The binder covers a largely helical surface of large ribosomal subunit protein uL13, where leucine, alanine and methionine side chains lie among lysines and arginines. All structures here are predicted, and each outcome is computed from the modelled interface rather than measured.

Target: MNTLSYKTVSANKATVQKEWIVVDAEGHNLGRLASKVAMLLRGKYKPSYTPHVDCGDNVIVINAEKINLTGNKLEEKTYVRHTGYPGGQRFLTAKVMQQKNPALLVEKAIKGMLPKNKLGAELFRNLNVNVGPEHKQGAQKPKTVNLNDLK

Starting minibinder, 91 residues: DDLEERLERAVRRFDEAREAIEEVLDENGDEDDDEAFDEFFWLHWDASELLDELLDDDDDGDDDDDDDDEMIEELMEILERLIAIILALAS

## Variant 1

D15L+L82Y ranks lower than the starting design, our first running best. Binder Asp15, in helix 1, grazes target Pro115 and Lys116, whereas leucine finds no lasting partner. Position 82, in helix 3, has none before or after. The pose shifts, and neither mutation can be blamed alone.

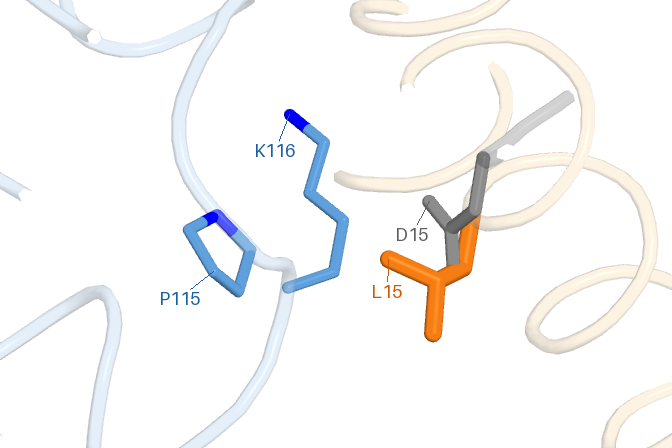
D15L near target Pro115 and Lys116, with the old side chain gray, the new one orange and target residues blue. Throughout, dashed lines are the polar contacts of just the one model drawn; only those that persist from model to model count as bonds in the text.

## Variant 2

R18Q+W42Y is predicted to impair binding. Binder Gln18 removes a positive charge near target Arg42 and still rests on Met113. In helix 2, however, Trp42 lies against target Leu30, Leu69, Leu74 and Ala94, while the smaller tyrosine only skims that region. The lost packing may outweigh any relief from repulsion.

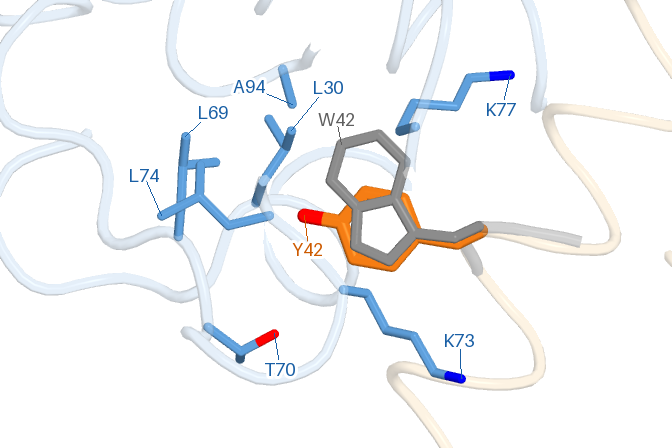
W42Y among target Leu30, Leu69, Leu74 and Ala94.

## Variant 3

With E23R+D67L, predicted affinity is essentially unchanged. Binder Glu23 and Asp67 only brush target Lys44 and Gly84, respectively, and their replacements make no persistent contact. Little seems to be at stake, and the starting design remains the running best.

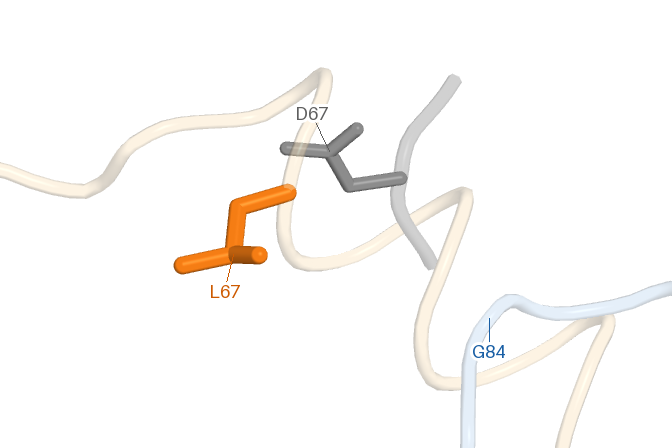
D67L near target Gly84.

## Variant 4

D15N+D34S ranks about level with the running best and is not kept. Binder Asn15 preserves the light contact with target Pro115 and Lys116. Ser34 gives up a salt bridge to target Arg32, perhaps offset by a new one between binder Asp46 and target Arg90.

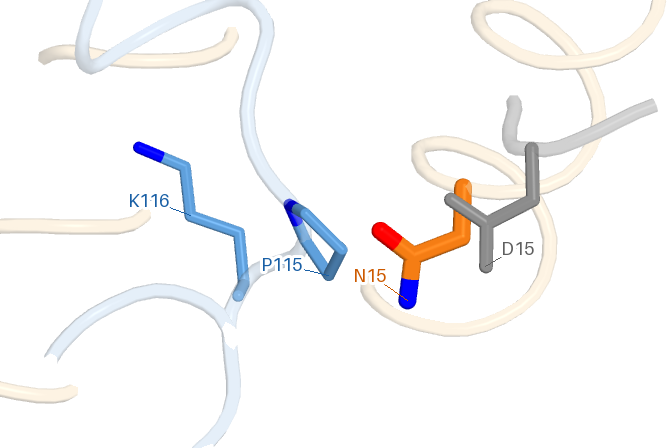
D15N beside target Pro115 and Lys116.

## Variant 5

Predicted affinity falls sharply with D32Q+F41L. Binder Phe41, in helix 2, sits against target Leu30, Gly31 and Ala109, but leucine no longer reaches Ala109. The binder's loop also loses Asp32's slight contact with target Arg32 and Asp30's salt bridge to target Lys36. The missing aromatic ring is a plausible cause, though not an isolated one.

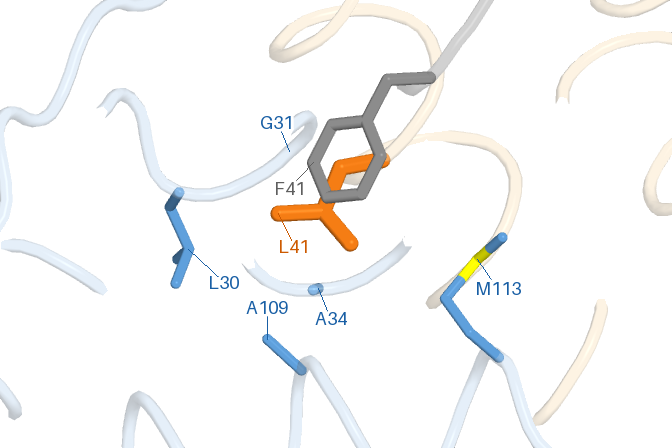
F41L facing target Leu30, Gly31 and Ala109.

## Variant 6

E19D+W42Y is predicted to improve binding and becomes the running best. Binder Asp19 forms a salt bridge to target Arg42 that glutamate did not. The pose shifts, Tyr42 settles against target Leu74, Arg90 and Phe91, and binder Glu39 and Asp46 pair with target Lys77 and Arg90. The same tyrosine fit loosely in variant 2, so its value appears to depend on context.

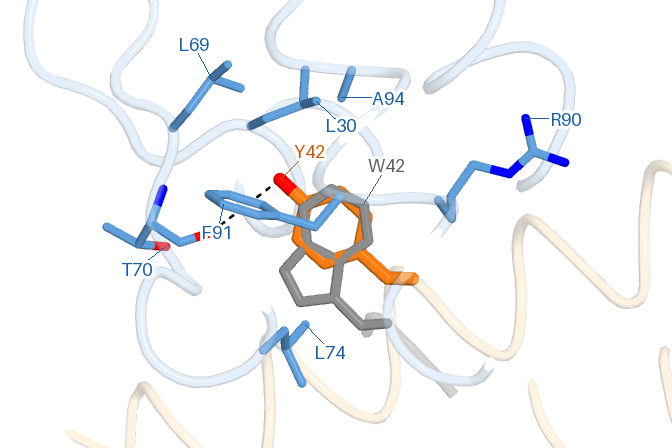
W42Y with target Leu74, Arg90 and Phe91.

## Variant 7

L25T+F37T is predicted to destabilize the complex. Binder Phe37, in helix 2, covers target Gly31 and Arg32, and threonine loses both contacts. Position 25 is marginal either way. Glycine leaves backbone exposed for a flat ring to lie on, which a short, polar side chain probably cannot reach.

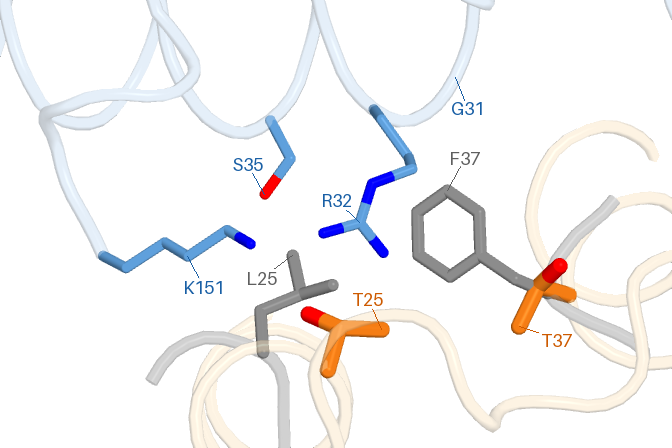
F37T and L25T near target Gly31, Arg32 and Ser35.

## Variant 8

F41I+L50I ranks far lower. Binder Ile41 keeps all of phenylalanine's partners and adds target Met113, while position 50 stays off the interface, so the local contacts do not explain the drop. Elsewhere, binder Trp45 loses target Ala109. Taken with variant 5, this suggests that position 41 needs the ring's shape as well as its hydrophobicity.

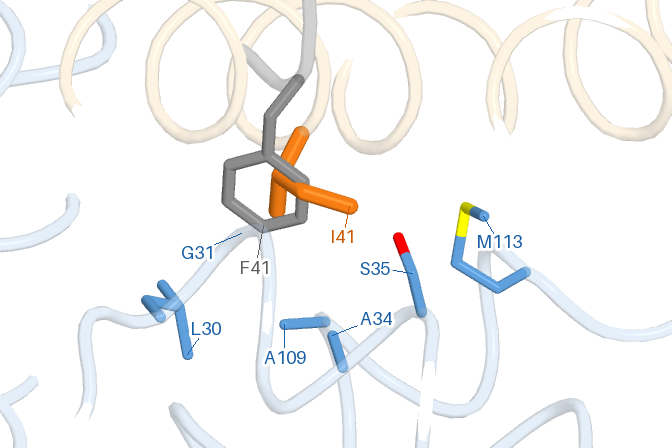
F41I among target Leu30, Gly31, Ala34, Ala109 and Met113.

## Variant 9

Predicted affinity is lower for D38N+L55A. Binder Asp38, in helix 2, hydrogen-bonds to target Thr70, whereas asparagine leans on target Leu74 instead. Ala55 loses a glancing contact with target Lys116. A charged carboxylate may be the better acceptor for the threonine hydroxyl.

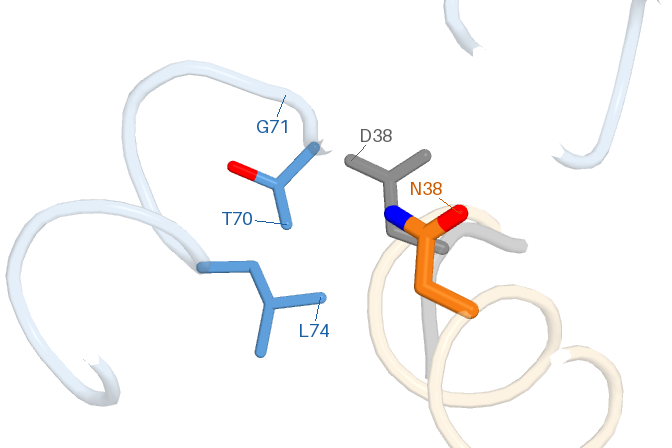
D38N beside target Thr70 and Leu74.

## Variant 10

E22Q+L50F is predicted to impair binding. In helix 1, binder Gln22 still rests on target Met39, but trades salt bridges with Arg42 and Lys44 for a hydrogen bond to Arg42. Position 50 again has no stable target contact. The trade may be costly, although Phe50 could also affect the binder itself.

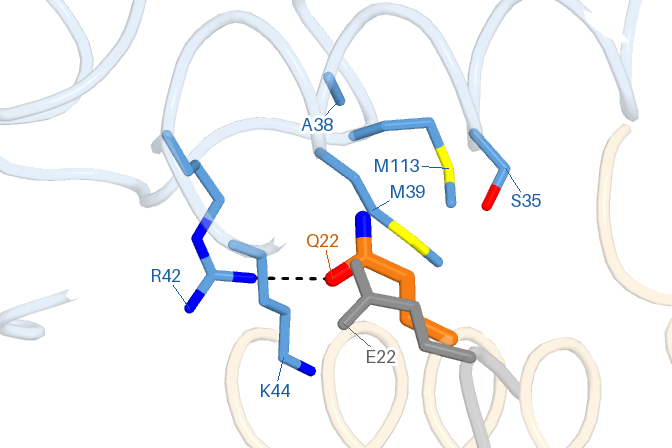
E22Q with target Met39, Arg42 and Lys44.

## Variant 11

Predicted affinity falls with E23D+L43Q. Binder position 23 grazes target Lys44 either way, while Gln43 loses leucine's faint contacts with target Tyr85 and Gly87. The pose moves, separating binder Tyr42 from target Arg90 and Phe91. Even peripheral mutations can apparently disturb central packing.

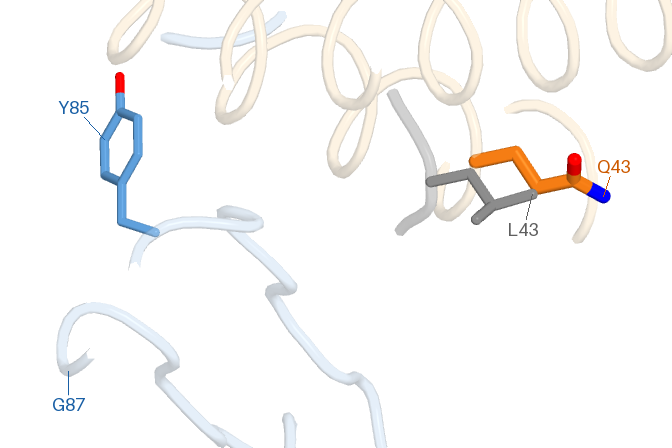
L43Q near target Tyr85 and Gly87.

## Variant 12

E22D+E35D ranks lower. Both shortened binder side chains keep their salt bridges, Asp22 with target Arg42 and Lys44, and Asp35 with target Lys73. Asp22 even adds a hydrogen bond to target Ser35. The contacts leave this result unexplained.

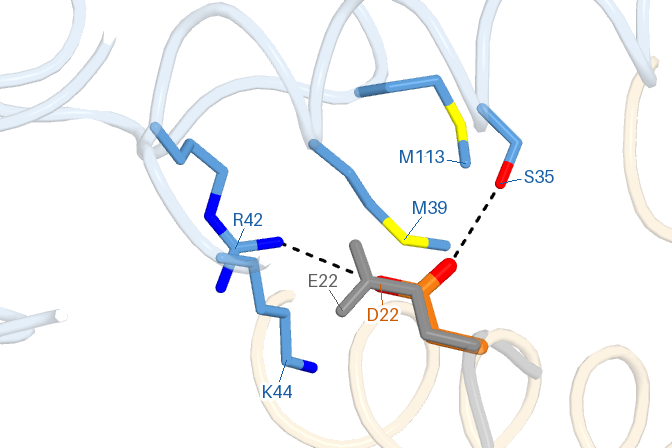
E22D among target Ser35, Met39, Arg42 and Lys44.

## Variant 13

E35D+D38T is predicted to destabilize the complex. The salt bridge from binder position 35 moves from target Lys73 to Lys77. Thr38 loses the hydrogen bond to target Thr70 and meets Leu74, which binder Tyr42 no longer covers. The echo of variant 9 suggests that Asp38's hydrogen bond is worth keeping.

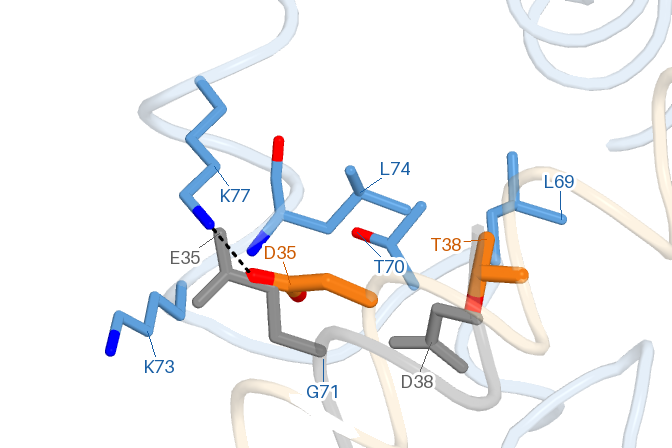
D38T and E35D with target Thr70, Lys73, Leu74 and Lys77.

## Variant 14

Predicted affinity rises with R18Q+H44S, and both mutations are carried forward. Binder Gln18 removes the like charge near target Arg42, stays against Met113 and hydrogen-bonds to the backbone of Gly112. Ser44 bonds to that same target glycine, which histidine merely brushed. Neutral polar groups seem to suit this spot, but R18Q also appeared in the lower-ranked variant 2, so the credit belongs to the pair in this background.

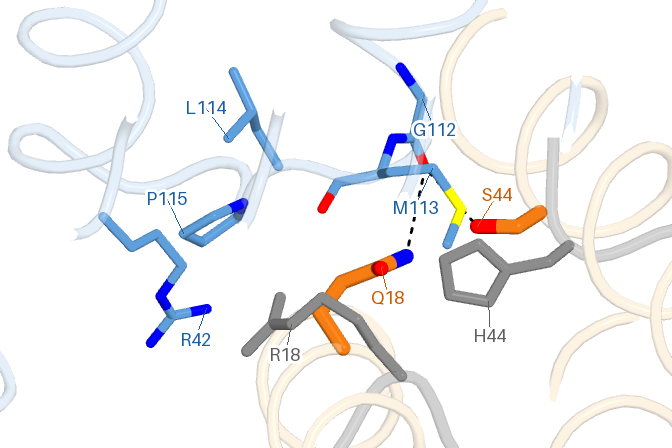
R18Q and H44S near target Arg42, Gly112 and Met113.

## Variant 15

E22L+D34E ranks higher and becomes the running best. Binder Leu22 gives up a salt bridge but still lies against target Met39 and Arg42, and neighbouring Glu23 now pairs with target Lys44. Glu34 keeps the bridge to target Arg32, and binder Tyr42 gains a hydrogen bond to the backbone of target Leu69. Charge at position 22 thus appears dispensable here, and leucine may suit the methionine better than the glutamine or aspartate tried earlier, though D34E could contribute too.

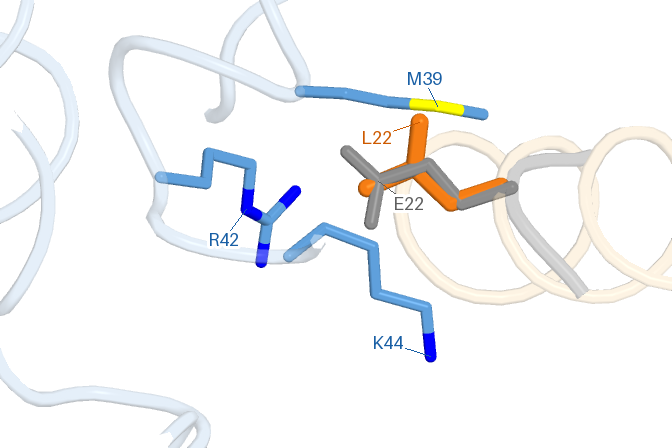
E22L with target Met39, Arg42 and Lys44.

## Variant 16

For D26Q+D32W, predicted affinity is lower. Binder Gln26 adds hydrogen bonds to target Lys44 and contact with Met39. In the loop, Trp32 replaces a salt bridge to target Arg32 with packing, while binder Glu35 and Asp38 lose their bonds to target Lys77 and Thr70. Removing two acids opposite a basic surface may cost more than the new contacts return.

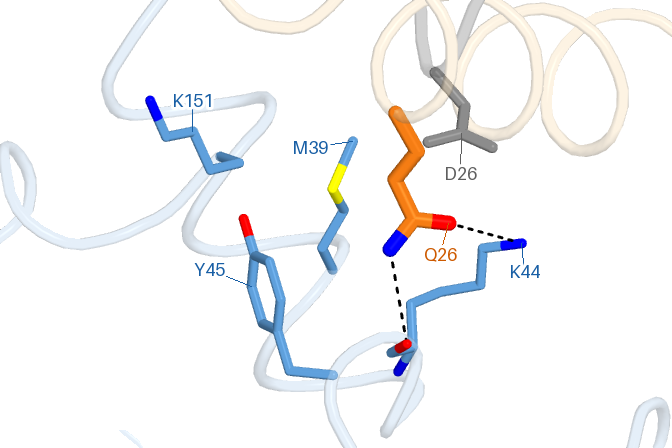
D26Q beside target Met39 and Lys44.

## Variant 17

F14L+D64V is predicted to impair binding severely. Binder Phe14, in helix 1, lies against target Lys116, which leucine hardly reaches, and loop position 64 has no lasting partner either way. The pose shifts and the salt bridges of helix 1 rearrange. The ring may help seat that helix by supporting the lysine's hydrocarbon chain.

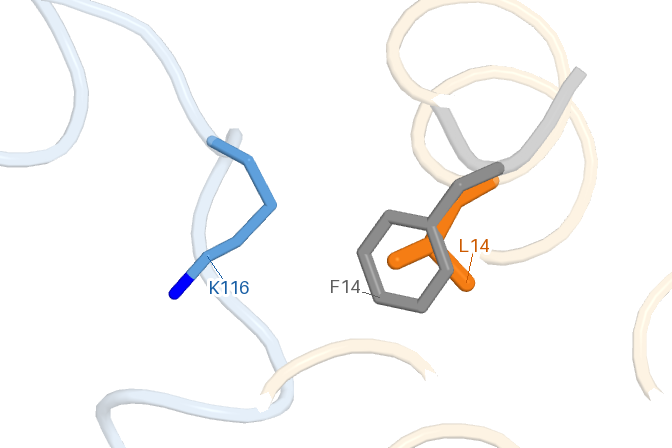
F14L near target Lys116, with the old binder laid onto the new pose.

## The final design

The best design overall is variant 15, which carries R18Q+E19D+E22L+D34E+W42Y+H44S. It ranks far higher than the start, and its interface is predicted with confidence.

Final sequence: DDLEERLERAVRRFDEAQDAILEVLDENGDEDDEEAFDEFFYLSWDASELLDELLDDDDDGDDDDDDDDEMIEELMEILERLIAIILALAS

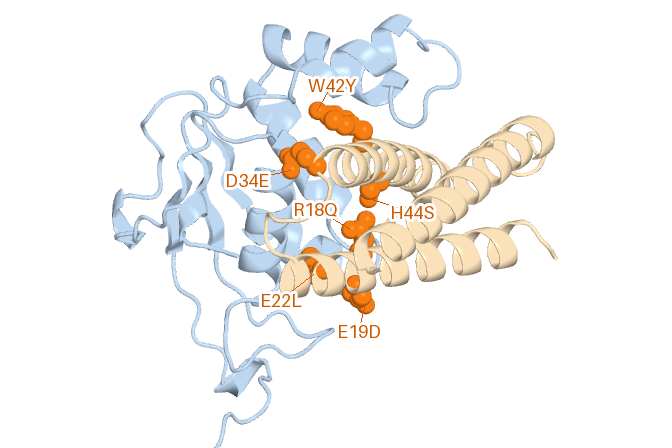
The final complex, with the target pale blue, the binder pale orange and side chains that differ from the start as orange spheres.

## What this target wants

Because mutations came in pairs, the preferences of single positions are inferences. The predictions favor aromatic packing: binder Phe41 against target Leu30, Gly31 and Ala109, Phe37 over target Gly31 and Arg32, and Phe14 on target Lys116. Binder Tyr42 and the never-mutated Trp45 extend this surface.

Around it, they favor acids facing the target's basic residues, with binder Asp19 at Arg42, Glu23 at Lys44, and Asp32 and Glu34 at Arg32. They also favor binder Asp38 for target Thr70, neutral polar Gln18 and Ser44 for the backbone of target Gly112, and hydrophobic Leu22 for target Met39.

They disfavor replacing the interface phenylalanines with smaller side chains, giving up the aspartate at position 38, and trading acids at the rim for extra packing.